Client: My target is a TraR/DksA family transcriptional regulator from Hydrogenimonas: MAEMDLEYYKKRLLEEKERILKSMEAISDEMAVISAEDEIDDIEDMAELKIDNDRDKEVLRILVQQLKDVNDALRKIETGQYGIDEKTGEPIPEERLRANPAARSAVA

My starting design is an 85-residue minibinder: DEEDEEQKKKLKKILKMMKLLKKIRKKLKKKLKNGGGKGGKEIRKLMKKVMSKMAVFLQRLIMIARDSDDADDAVEALFIVADFL

Where does it sit?

Consultant: Its second and third helices lie against two target helices and the loop between them. The target offers hydrophobic side chains, including L21, M24, M31, L60, V64 and L67, bordered by charged ones such as E18, E25, R61 and R75. The structures are computed rather than measured, so every effect on binding is a prediction too.

Client: The first design carries the binder swaps K48L/M51F/F79Q. K48 touches target S35 and I40 and hydrogen-bonds to the target E37 backbone, M51 touches target L49, and F79 lies against target V64, Q65 and K68. What happens?

Consultant: It comes out about level, so the start remains the running best. L48 keeps only target I40 and Q79 only target V64, while F51 meets target M31, I34 and N53. Binder K41 gains a salt bridge to target D41, and binder Q59 a hydrogen bond to target S28. Gains may offset losses.

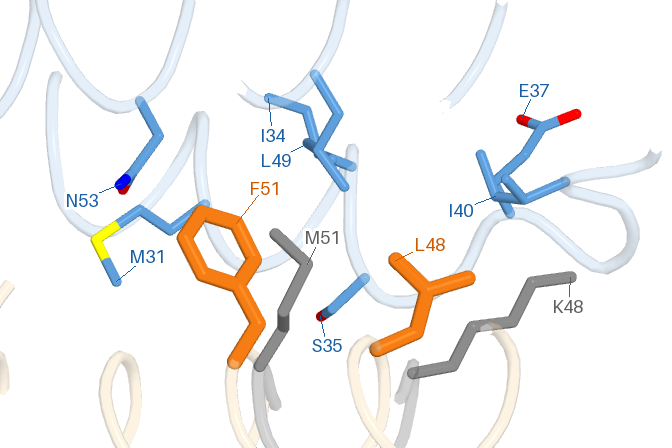
K48L and M51F near target M31, I40, L49 and N53, with old side chains gray, new ones orange and target residues blue. The close-ups each come from a single predicted structure, whose polar contacts are dashed; a bond that most other predictions lack is treated as absent in the text.

Client: What about A55Y/R66Y/L78Y? A55 contacts target S28, M31 and A32, R66 forms salt bridges with target E18 and E25, and L78 rests on target M24 and V64.

Consultant: That is a large predicted loss, with no reliable placement of the binder. Three bulky rings may crowd the interface, and tyrosine cannot replace arginine's charge, but no single swap can be blamed.

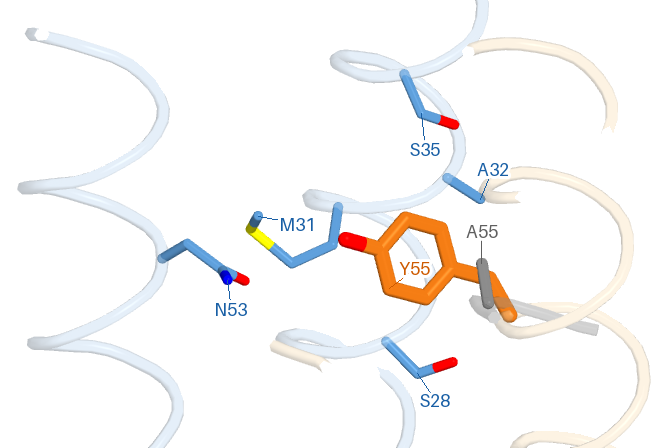
A55Y with target S28, M31 and A32.

Client: And K48Q/I62V/D70Y? K48 reaches the target loop, I62 touches target M24 and E25, and D70 pairs with target R75.

Consultant: It is inferior by the score. Q48 keeps target E37 and I40, but V62 touches only target M24, and Y70 finds no stable partner. The binder A55 backbone also loses its hydrogen bond to target S28. Any of these losses could contribute.

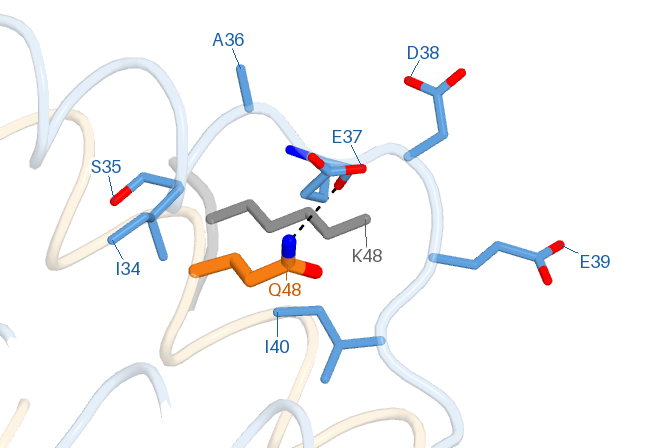
K48Q beside target S35, E37 and I40.

Client: Binder Q59 only grazes target E25 and S28. What does Q59S do?

Consultant: Predicted binding is essentially unchanged, and the swap is not kept. Serine just brushes target S28, suggesting that the longer glutamine adds little.

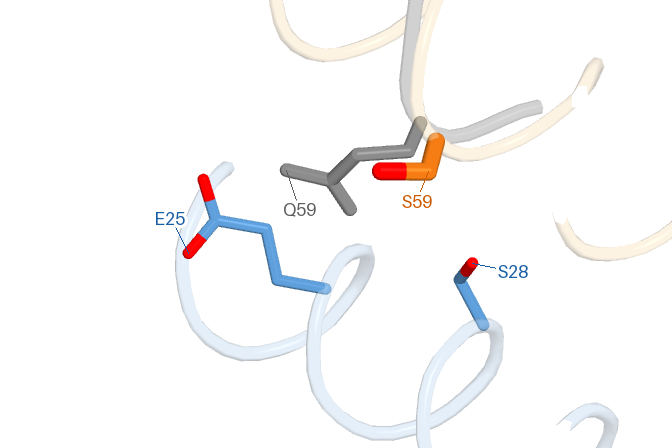
Q59S with target E25 and S28.

Client: How about V75I, where the valine sits against target L67 and K68?

Consultant: It is predicted to strengthen binding and becomes the running best. I75 keeps both contacts and adds target N71. Isoleucine is branched like valine but one carbon larger, so it probably fills a little spare room.

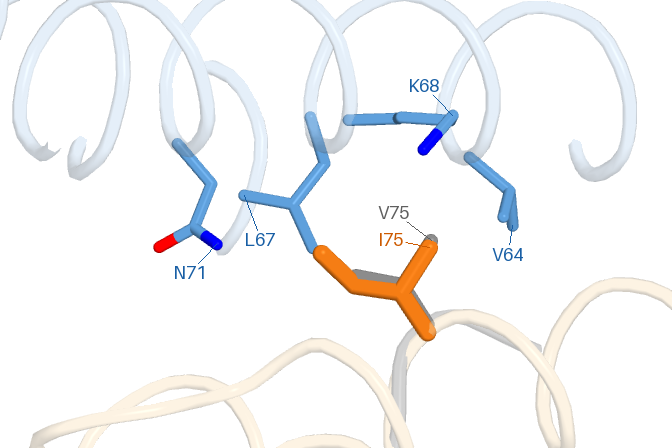
V75I among target V64, L67, K68 and N71.

Client: What of F79N, replacing the ring that lies on target V64, Q65 and K68?

Consultant: The predicted loss is large, and no dependable complex emerges. Asparagine probably cannot cover the surface the ring does. Yet the earlier design containing F79Q holds level, so either the longer glutamine is tolerated or its accompanying swaps compensate.

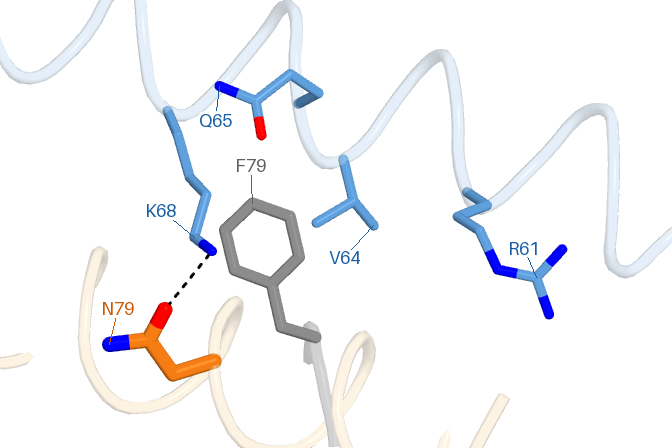
F79N facing target V64, Q65 and K68.

Client: Binder S52 makes only glancing contact with target S35. Does S52H matter?

Consultant: Hardly, by the score, so serine stays. H52 touches target A32 and hydrogen-bonds to its backbone and to target S35. However, binder K48 loses target S35, and binder A55 loses its bond to target S28. It looks like an even trade.

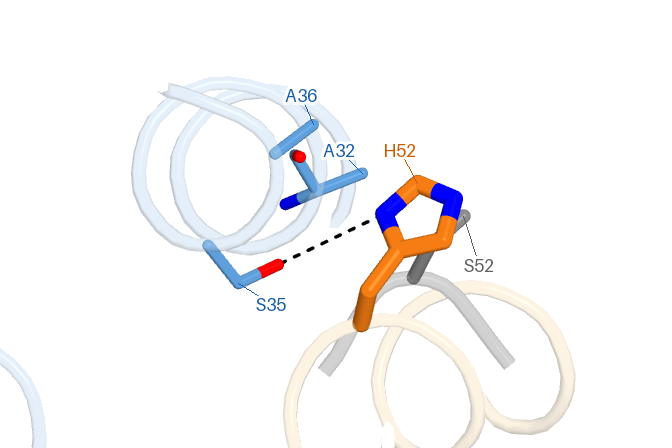
S52H near target A32, S35 and A36.

Client: And R44Y/Q59F/L78Q? R44 touches target D41, D42 and M46, bonding to the backbone of the first. Q59 skims target E25 and S28, and L78 meets target M24 and V64.

Consultant: This design is far inferior by the score, and its position on the target is uncertain. Removing a positive charge beside an acidic loop could hurt, as could putting glutamine on a hydrophobic patch, but the three effects cannot be separated.

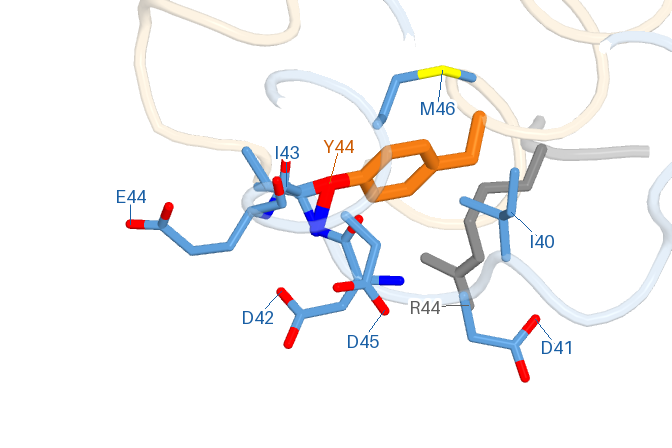
R44Y by target D41, D42 and M46.

Client: What about Q59S/D70N/D72T? Q59 again skims target E25 and S28. Binder D70 and D72 both form salt bridges with target R75, and binder D72 also lies near the target's own D72.

Consultant: It gives a predicted gain, and all three join V75I in the running best. N70 rests against target R75, while T72 and the binder A71 backbone hydrogen-bond to target N71. S59 only brushes target S28. Relief of charge repulsion and the new bonds may outweigh the lost salt bridges. Q59S alone is neutral on the starting design, which points toward the other two without isolating either.

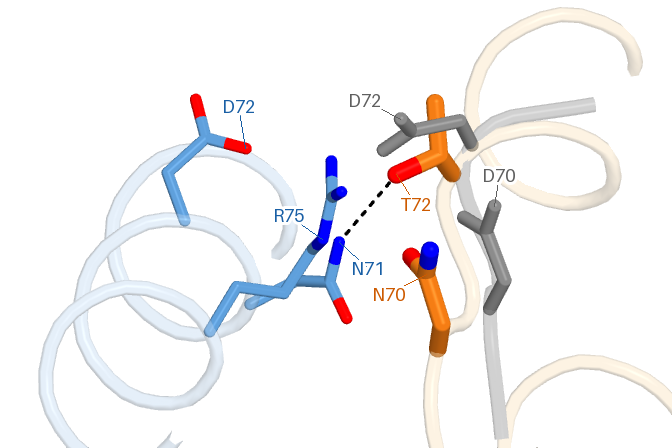
D72T and D70N with target N71, D72 and R75.

Client: Binder K45 has no lasting contact with the target. What comes of K45R?

Consultant: The prediction scarcely moves, and lysine stays. Arginine keeps the charge and likewise finds no partner.

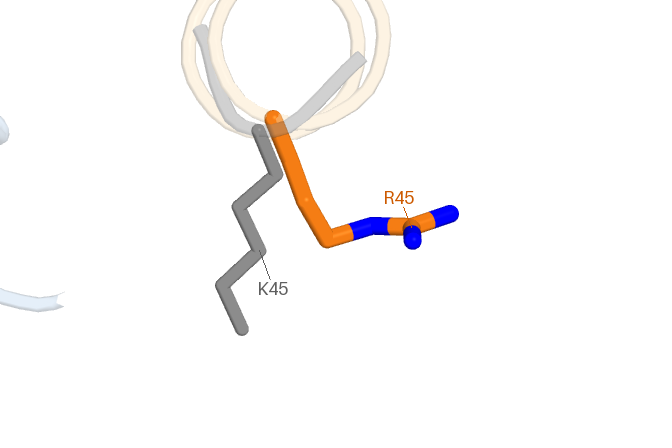
K45R, with no target residue close enough to draw.

Client: And A82N, where alanine sits against target L60 and R61?

Consultant: It is predicted to weaken binding sharply, leaving no trustworthy arrangement to inspect. A polar amide pressed against leucine may give up water without gaining hydrogen bonds in return.

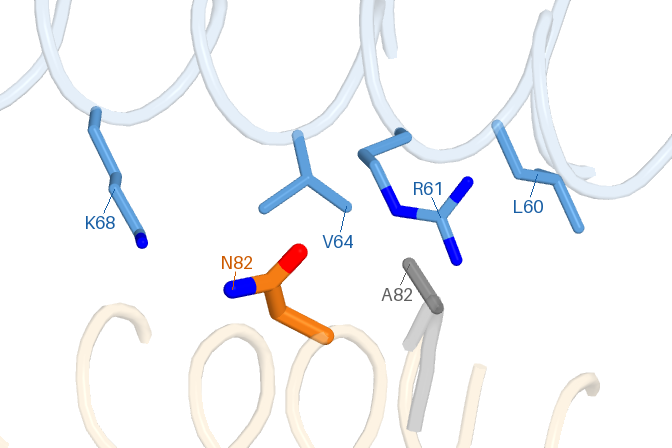
A82N near target L60, R61 and V64.

Client: What does A82V do at that same contact with target L60 and R61?

Consultant: This one is superior by the score and is carried forward. V82 keeps both neighbors and adds target K57. Elsewhere, binder S59 gains a hydrogen bond to target S28, while binder L58 loses touch with target L60. Valine and asparagine are similar in size, so hydrophobic character or shape probably makes the difference.

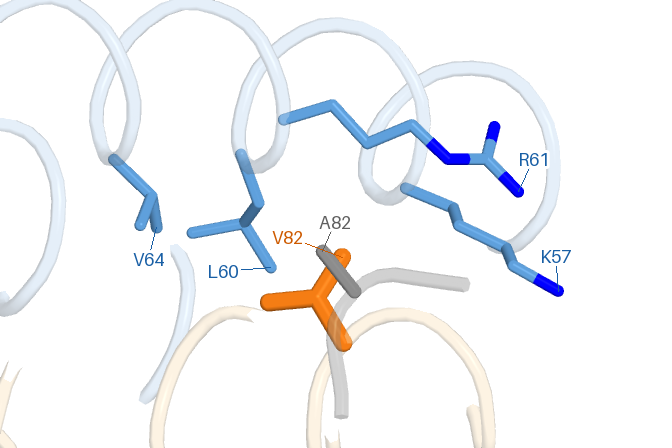
A82V with target K57, L60, R61 and V64.

Client: Binder L58 leans on target S28. How does L58Y fare?

Consultant: It brings a predicted loss. Y58 touches target M24, S28 and L60, and binder K48 gains a salt bridge to target D41, so the contacts do not explain the result. Crowding or a buried hydroxyl is possible.

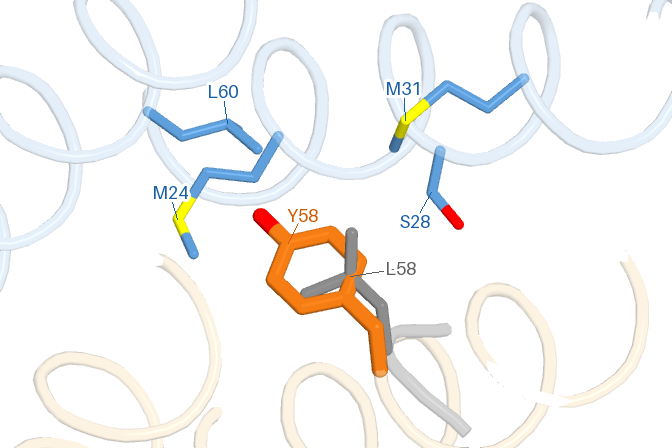
L58Y among target M24, S28, M31 and L60.

Client: And S52G? The serine now lightly touches target A32 and S35.

Consultant: It roughly ties with the running best, which stands. G52 grazes target S35, and binder M51 settles against that residue too. With histidine also neutral, this position seems permissive.

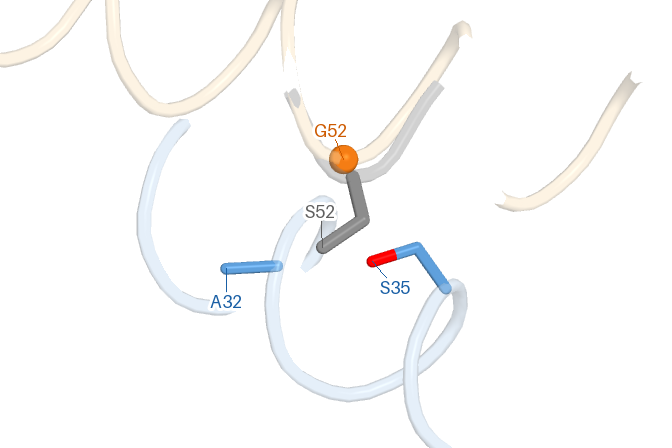
S52G beside target A32 and S35.

Client: What about I75Y, where isoleucine contacts target L67, K68 and N71?

Consultant: Binding is predicted to weaken greatly, and the binder cannot be placed with confidence. A space that accepts valine and favors isoleucine is probably too tight for tyrosine.

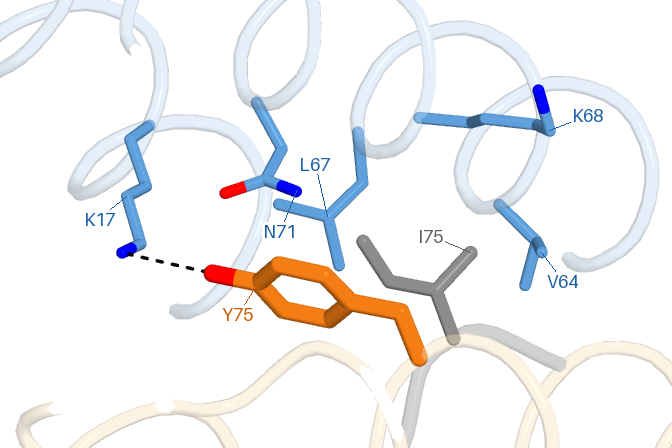
I75Y with target K17, L67, K68 and N71.

Client: Binder D73 makes no consistent target contact. Does D73A change anything?

Consultant: There is no clear predicted change, so it is not adopted. Alanine has no steady partner either, and this charge appears to matter little to the interface.

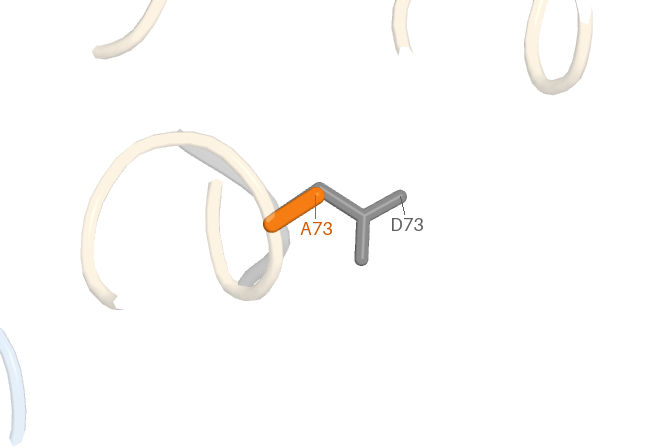
D73A, with no target residue within drawing range.

Client: How about K48Y/R66A/A71R? K48 touches target S35 and I40 and bonds to the loop backbone, R66 pairs with target E18 and E25 and touches target L21, and the A71 backbone bonds to target N71.

Consultant: Together they cause a large predicted loss. Y48 lies on target S35, M46 and L49, A66 retains only target L21, and R71 has no stable contact. The backbones of binder A65 and S68 also lose hydrogen bonds to target K17. The missing salt bridges are a plausible cause, though not an isolated one.

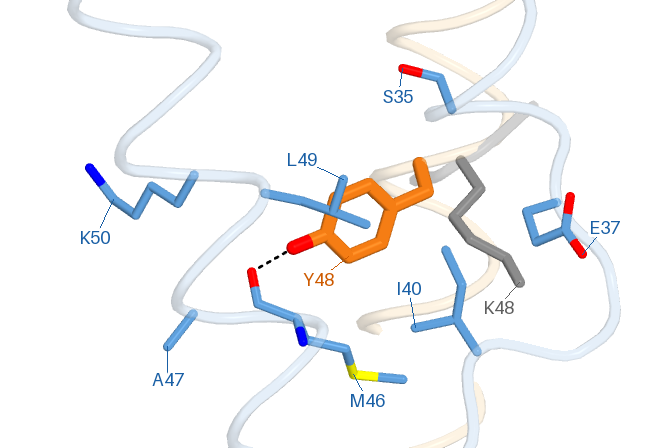
K48Y near target S35, I40, M46 and L49.

Client: And K48L alone, given lysine's contacts with target S35 and I40 and its bonds to the target E37 and I40 backbones?

Consultant: The two designs are about equal by the score, and lysine is retained. L48 gives up the hydrogen bonds but touches target S35, I40 and M46, so hydrophobic contact may make up for them.

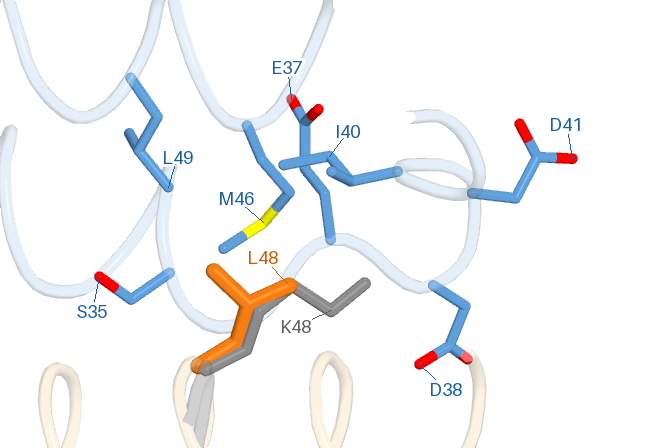
K48L with target S35, E37, I40 and M46.

Client: Binder M51 now just skims target S35 and N53. What does M51H do?

Consultant: It leaves predicted binding about where it is and is not kept. H51 lies against target M31 and N53, apparently without net benefit.

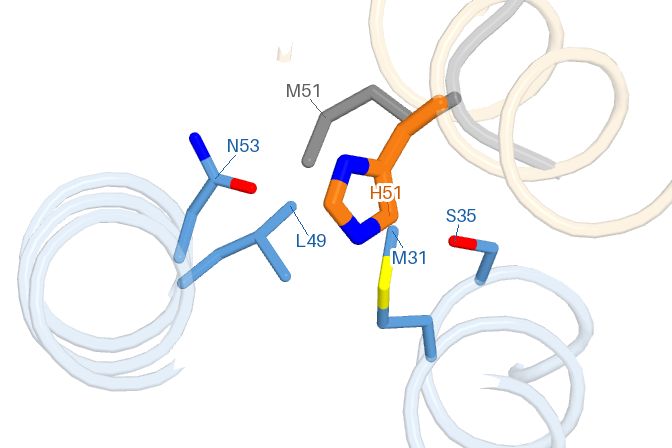
M51H beside target M31, S35, L49 and N53.

Client: Which design is best overall?

Consultant: The one carrying Q59S/D70N/D72T/V75I/A82V, a large predicted gain over the start, with a confidently modeled interface: DEEDEEQKKKLKKILKMMKLLKKIRKKLKKKLKNGGGKGGKEIRKLMKKVMSKMAVFLSRLIMIARDSDNATDAIEALFIVVDFL

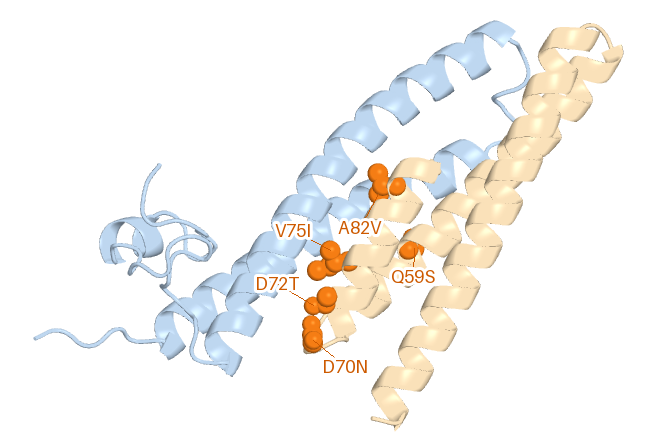
The whole final complex, with the target pale blue, the binder pale orange and side chains that differ from the start as orange spheres.

Client: So what does this target want from a binder?

Consultant: The predictions favor a hydrophobic face on the binder's third helix: I75 against target L67, K68 and N71, L78 against target M24 and V64, F79 across target V64, Q65 and K68, and V82 against target K57, L60 and R61. Modest, branched enlargements help at binder positions 75 and 82. Near target N71, D72 and R75, they favor neutral polar residues over aspartates at binder positions 70 and 72, though that evidence comes from combined swaps.

On the binder's second helix, they support keeping leucine at 58 and, less directly, R44 by the acidic loop, a small A55, I62, and a positive R66 facing target E18 and E25. Binder positions 45, 48, 51, 52, 59 and 73 tolerate the single swaps tried. The changes they disfavor are tyrosine at binder 58 or 75, asparagine at binder 79 or 82, and several bulky rings added to the contact face at once.